Our starting design is a helical minibinder of 66 residues, which lays its first and third helices against the strands and loops of an archaeal DNA-directed RNA polymerase, shown here by what may be just one domain. Nothing here has been made or assayed: the structures and their effects on binding are all predictions.

The target: MNGGKKMYTLEVREDTIRIPAEYIREGQSLSQHVDRLAHQAFEGKFDDDDNFVIVTYDHEMIGRGRIIHGDGAIYQNVRFKAVLFRLDSNEIVDGAVSEVLEFGAFVQIGPLEGLLHKSQILEEPVQINQNEGKITGSRSGSQLSIADPLRSRVVTLSLNTHDPRSSKIGLTCKQPGLGAHEWLVNGGE

The starting binder: MSLEFLISFVEFLASLLDNPELKKRYEELAKVYKNADSFTRKEKRKVFKQIDEFLDEFYEEEDKKQ

Here is the predicted structure of the unmutated complex.
Amino acid sequence: MNGGKKMYTLEVREDTIRIPAEYIREGQSLSQHVDRLAHQAFEGKFDDDDNFVIVTYDHEMIGRGRIIHGDGAIYQNVRFKAVLFRLDSNEIVDGAVSEVLEFGAFVQIGPLEGLLHKSQILEEPVQINQNEGKITGSRSGSQLSIADPLRSRVVTLSLNTHDPRSSKIGLTCKQPGLGAHEWLVNGGE
Amino acid sequence: MSLEFLISFVEFLASLLDNPELKKRYEELAKVYKNADSFTRKEKRKVFKQIDEFLDEFYEEEDKKQ
């Protein structure tokens, strides 16, 4: 049991969206744009606490909008719900193989991808068939293929707040209880 | 997965190395490749080989810490 650690959380937040002046000049109401502008402003980004904002919803305008001198836009406070994703070093995470390369695999973990190097897959050398998207343990014959679910541990982590998809995540399966789900069901290695 | 991403991944992992000569070598190599505008097919093959060599060396060093 992973006591007190949650990869996904739901929070109620308040923040500000910018409503461009051209939307006002087009005769449109502020409420017509709130959802779209909130999605653009908040989704797909890391917040100040290294939480990734997956989706926002239930947006409500709070109070009156404010005009900032020289900007020509309305700044509107909104309250909303956010689904957050958080990844920390040394966590056990579930994911799926997204790509097989000569030196290992990439694994999709929530909104991010991590590198699983060929030396970190099994306690034995592996054979990689990039064309077939398959990795096979040389001694055991255990297989890992594209789309296979697996459990791994985060061993290196560098989040990129400016471009979350450029975050660098290093993974390992070289511990008891890690690896492809098929290996764990069939007696584990 | 782009070659530019992999080069940046190498730079990150190299910064974690304890061996200063190996760290400096791979950080400098990654910086050179990050500044390139494009790669020919031959150049891409060379860079992939260097990435493979680096990852082997990096994980050998990490496994020694067990």

From the first helix, the binder's Phe5, Leu6, Phe9 and Phe12 cover a stretch of target running from Phe103 and Phe106 to Thr156 and Lys168. From the third, Phe48, Ile51 and Leu55 gather around the target's Phe103, while Asp52, Asp56 and Asp63 form salt bridges with its lysines. Each candidate is made from the best design so far, the parent, and compared with it.

We begin with M1F, F12N, D52E and L55I, which together are far inferior by the score. In the parent, Phe12 lies across the target's Thr156, Leu157, Ser158 and Lys168, a surface that a small, polar asparagine would probably cover poorly. The candidate has no reliable pose, however, and any of the four replacements could be responsible.

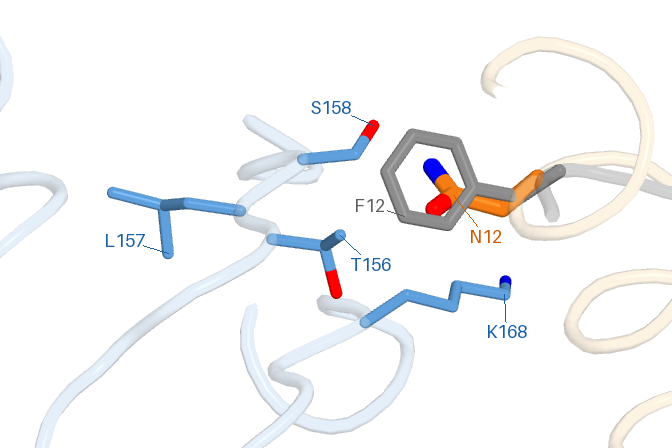
F12N laid onto the parent's pose, with the old side chain gray, the new one orange, and the target's Thr156, Leu157, Ser158 and Lys168 blue. Each close-up shows one of several predicted models, with close polar atoms joined by dashes; some don't hold up in repeat predictions, and the text doesn't count them.

F9V, on its own, is also far inferior. The binder's Phe9 rests against the target's Leu115, Lys168 and Ile169, and with valine the binder is no longer placed with confidence. Valine is hydrophobic too, so the likely problems are its short reach and its poorer fit in a helix.

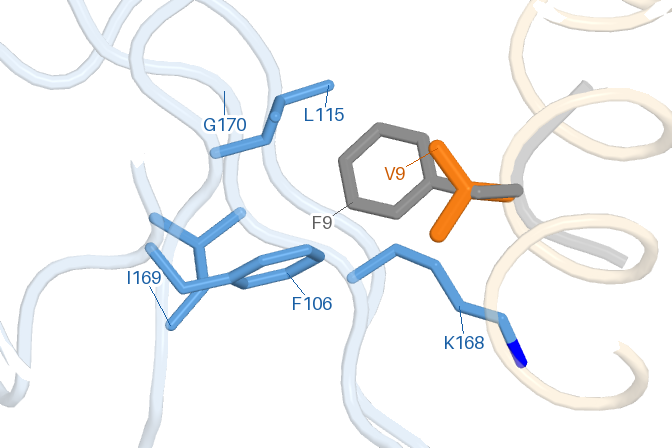
F9V beside the target's Phe106, Leu115, Lys168 and Ile169.

Next come F5E, F12I, F48E and L55W, and the score falls far below the parent's, with no dependable pose. Phe5 and Phe48 had met the target's Phe106 and Phe103, respectively, and glutamate is an unlikely substitute against those rings. Tryptophan may also crowd the space Leu55 fills between the target's Phe103, Leu115 and His117.

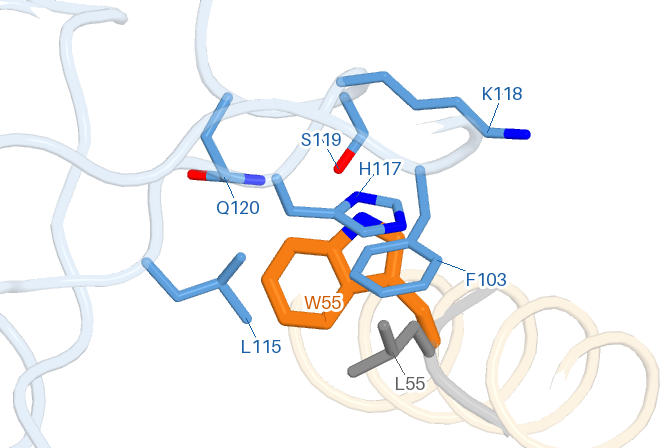
L55W overlaid on the parent's pose, near the target's Phe103, Leu115 and His117.

With M1P, the candidate is superior by the score and becomes the parent. Proline keeps methionine's contact with the target's Phe106 but loses the backbone hydrogen bond to Glu99. Elsewhere, the binder's Asp52 now sits near the target's Glu102, a like charge. These contacts do not explain the gain, though a more rigid chain end might contribute.

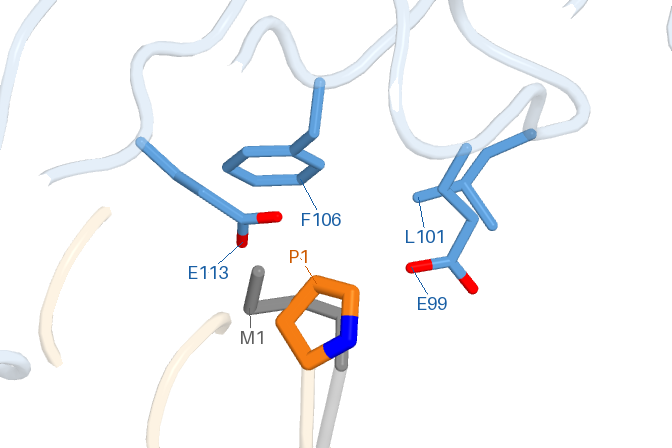
M1P with the target's Glu99, Leu101 and Phe106.

Combining F12L, L13F, L55A and Y59L gives a far inferior candidate. Alanine cannot span the space that Leu55 occupies, and leucine lacks the ring that Tyr59 presents to the target's His117 and Gln120. Both helices are altered at once, so we cannot say which change makes the pose uncertain.

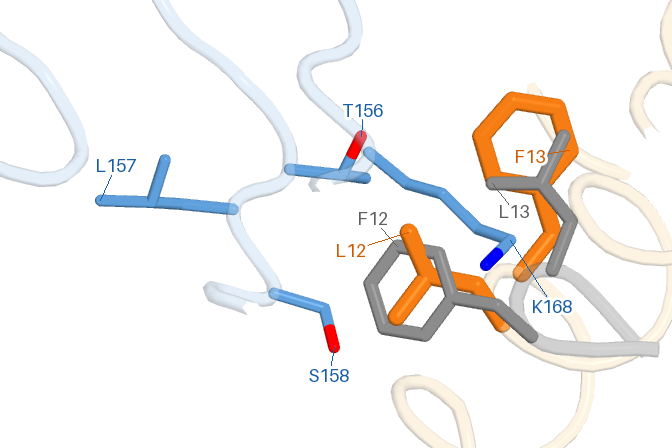
F12L and L13F near the target's Thr156, Leu157, Ser158 and Lys168.

K49H leaves the score essentially level. Neither lysine nor histidine makes a lasting contact with the target from this spot on the third helix, which probably explains the indifference. We keep the parent.

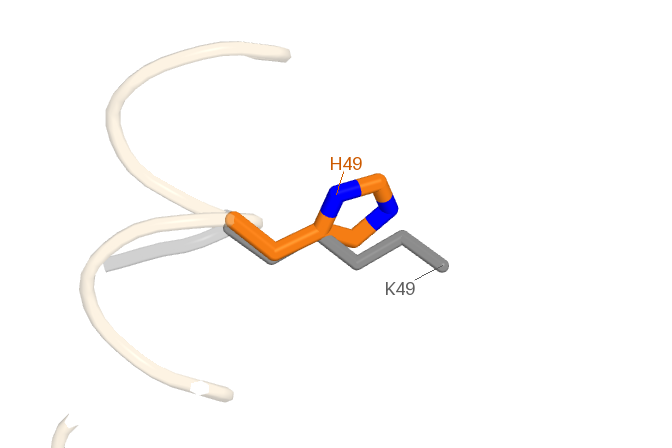
K49H, with no target residue near enough to be drawn.

D56P proves far inferior, and the pose becomes unreliable. Asp56 had formed a salt bridge with the target's Lys118. Proline removes that charge and, having no backbone amide hydrogen, tends to disrupt a helix. Unlike position 1, this site lies within one, so either effect could matter.

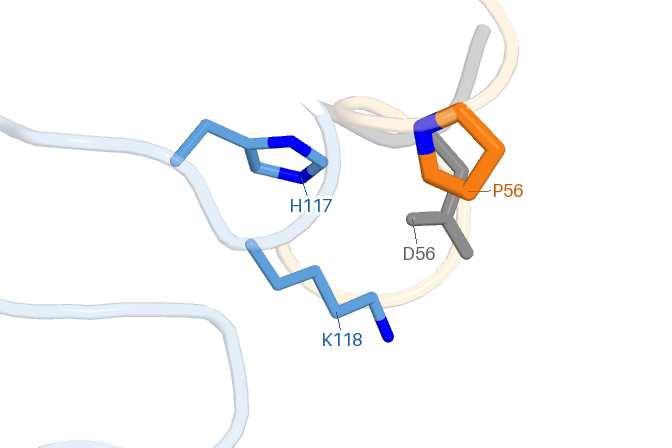
D56P set on the parent's pose, beside the target's His117 and Lys118.

Now take L6A, F12W, L16I and Y59I: by the score, far inferior to the parent. Leu6 touches both Phe103 and Phe106 of the target, and alanine would offer them much less surface. Tryptophan may be too large to replace Phe12 next to the target's Thr156, but without a trustworthy pose these remain guesses.

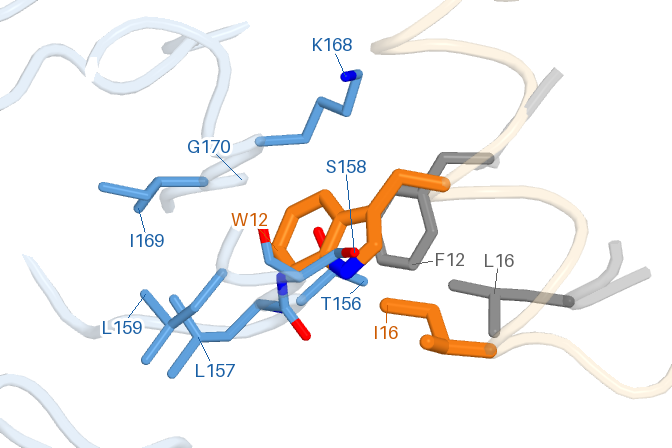
F12W and L16I on the parent's pose, with the target's Thr156, Leu157, Ser158 and Lys168.

The set P1S, F5S, F12L and F48Q also ranks far inferior, and yields no convincing complex. Pro1 and Phe5 share the target's Phe106, while Phe48 lies against its Glu102 and Phe103. Three polar replacements plausibly strip away much of the cover on those two target rings.

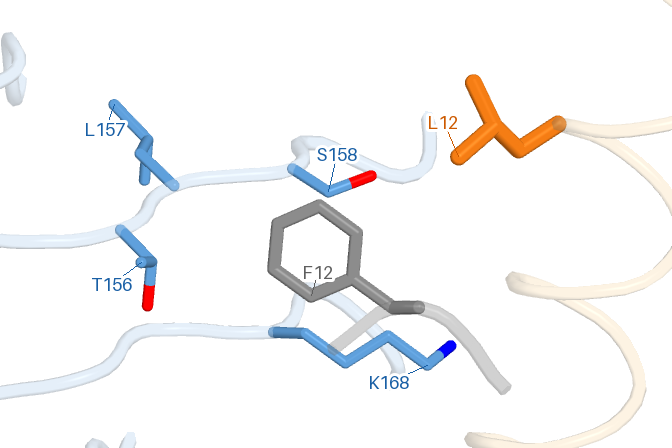
F12L superimposed on the parent's pose, facing the target's Thr156, Leu157, Ser158 and Lys168.

For F12N, L16Y, I51L and Y59F, the verdict is far inferior. Two of these look mild: Ile51 only grazes the target's Phe103, and Y59F keeps the ring that meets His117 and Gln120. Suspicion falls more naturally on Asn12 and Tyr16, which replace two residues resting on the target's Thr156, but no firm pose is available to check this.

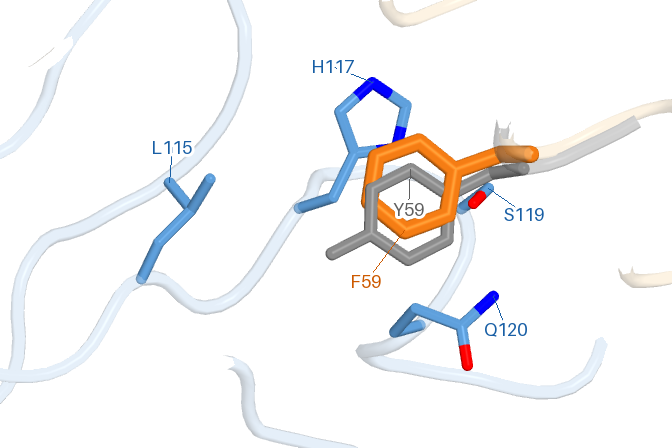
Y59F placed on the parent's pose, near the target's Leu115, His117 and Gln120.

A candidate carrying F9L, F12Y, D52S and Y59D scores as far inferior, with its placement in doubt. It alters three aromatic contacts, shrinking Phe9, adding a hydroxyl to Phe12 and exchanging Tyr59 for a short acid. Serine removes both the salt bridge from Asp52 to the target's Lys118 and its like-charge approach to Glu102. We cannot separate these effects.

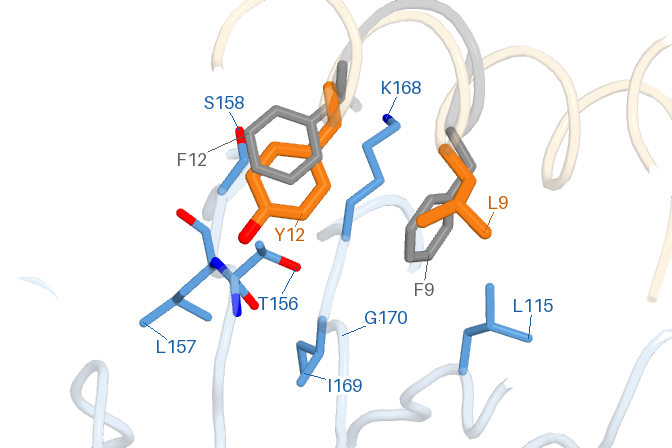
F12Y and F9L laid over the parent's pose, with the target's Leu115, Thr156, Lys168 and Ile169.

F9E, F12Q, F48I and D52V together are likewise far inferior. Phe9 and Phe12 both pack against the target's Lys168, so a glutamate there might seem attractive. But Phe9 also meets Leu115 and Ile169, where burying a charge should be costly. No credible pose emerges.

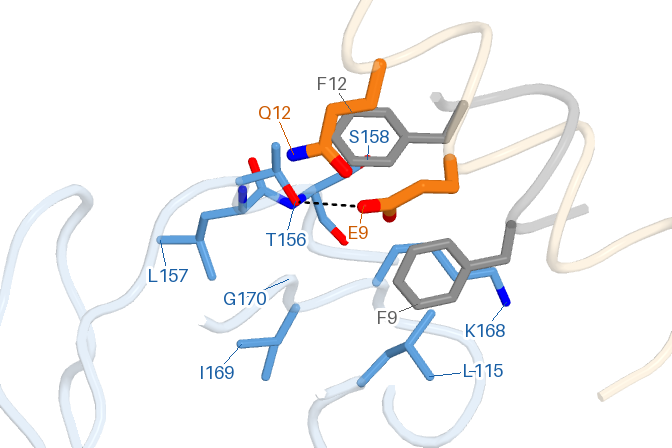
F12Q and F9E beside the target's Leu115, Thr156, Lys168 and Ile169.

The single replacement Y59T makes the design far inferior by the score. Threonine retains a hydroxyl, but it probably cannot reach across the target's His117 and Gln120 as tyrosine does. The loss of a confident pose suggests that the long aromatic side chain matters.

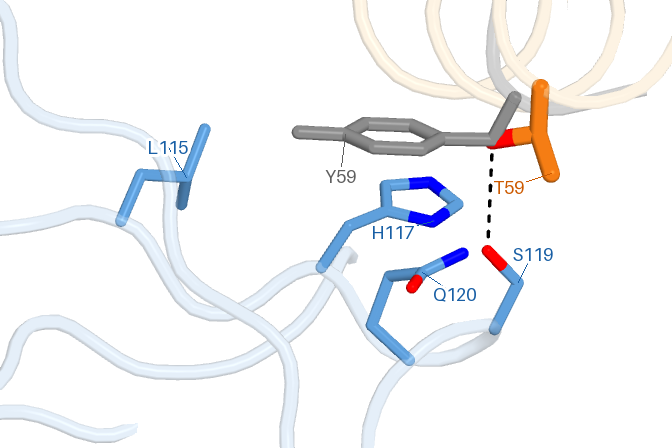
Y59T with the target's Leu115, His117, Ser119 and Gln120.

F9A comes out far inferior, again without a settled pose. Alanine suits a helix well, so poor helix formation cannot readily account for both this result and valine's. The simpler inference is that neither fills the space against the target's Leu115, Lys168 and Ile169.

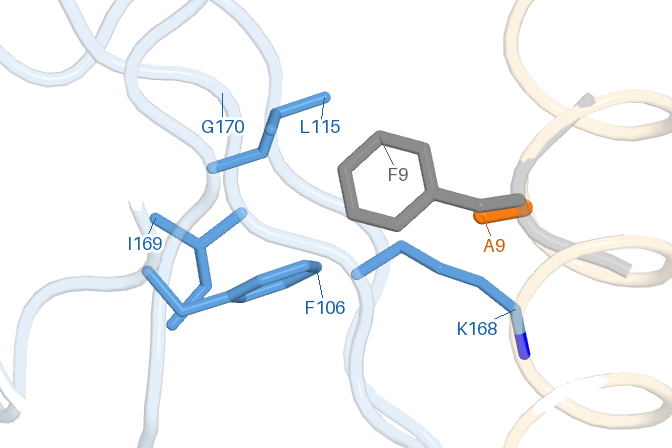
F9A shown on the parent's pose, near the target's Leu115, Lys168 and Ile169.

With P1V, F5L, D52H and L55Y, the score is far inferior and the binder's position unresolved. The first two change the side chains on the target's Phe106. Histidine gives up the salt bridge to Lys118, and tyrosine may overfill the site of Leu55. No single cause can be picked out.

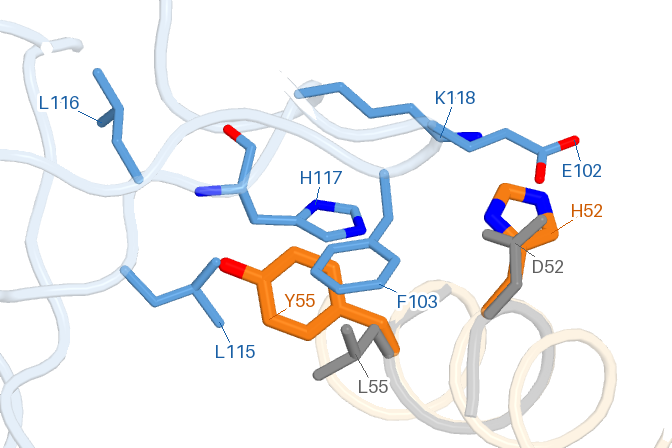
L55Y and D52H overlaid on the parent's pose, with the target's Glu102, Phe103, Leu115, His117 and Lys118.

K49H, D52S, E62W and K64A produce a candidate superior by the score, and all four pass into the new parent. Ser52 packs against the target's Phe103, giving up the bridge to Lys118 but escaping the like charge of Glu102. Trp62 reaches the target's Thr156, where glutamate had no steady contact. Meanwhile, the binder's Asp56 gains a hydrogen bond to His117, and its Leu13 loses its packing on Thr156. His49 and Ala64 make no stable contacts, and K49H alone was neutral, so positions 52 and 62 are the likeliest contributors, though neither is tested alone.

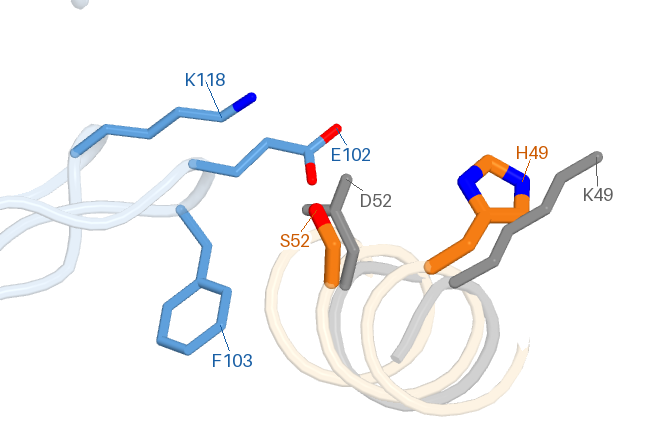
D52S and K49H, with the target's Glu102, Phe103 and Lys118.

Against this parent, P1N, L6F, F12Y and L13I are far inferior, with no pose we can trust. Leu13 now only brushes the target's Thr156. The other three replacements disturb established contacts, those of Pro1 with Phe106, Leu6 with Phe103 and Phe106, and Phe12 with the strand around Thr156, so they seem the likelier causes.

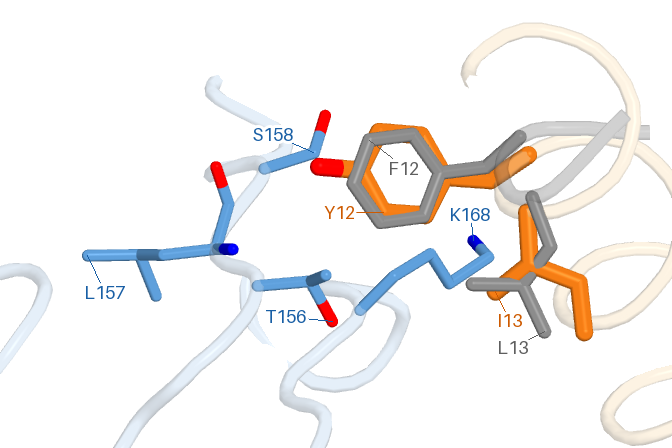
F12Y and L13I near the target's Thr156, Leu157, Ser158 and Lys168.

The best design, then, carries M1P, K49H, D52S, E62W and K64A. It is far superior to the start by the score, and its interface is predicted with confidence.

Its sequence: PSLEFLISFVEFLASLLDNPELKKRYEELAKVYKNADSFTRKEKRKVFHQISEFLDEFYEEWDAKQ

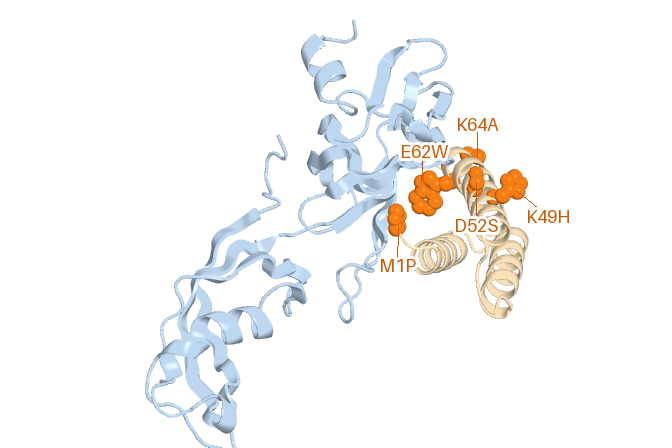
The final complex, with the target pale blue, the binder pale orange, and side chains that differ from the start as orange spheres.

So what does this target want? The predictions favor large aromatic side chains at binder position 9, against the target's Leu115, Lys168 and Ile169, and at position 59, against its His117 and Gln120. These have the clearest support, since shrinking either one alone is very costly. They also favor keeping Phe5, Leu6, Phe12 and Leu55 as the surrounding hydrophobic surface, although those are only ever replaced in groups.

Around that core, the preferred design puts proline at position 1 against the target's Phe106, a small neutral residue at 52 against Phe103, and tryptophan at 62 against Thr156. Its acids face the target's lysines, Asp56 pairing with Lys118 and Asp63 with Lys174, and its Ser8 forms a hydrogen bond to Lys168. The predictions argue against small side chains at 9 and 59, proline at 56, and replacing several packing residues at once.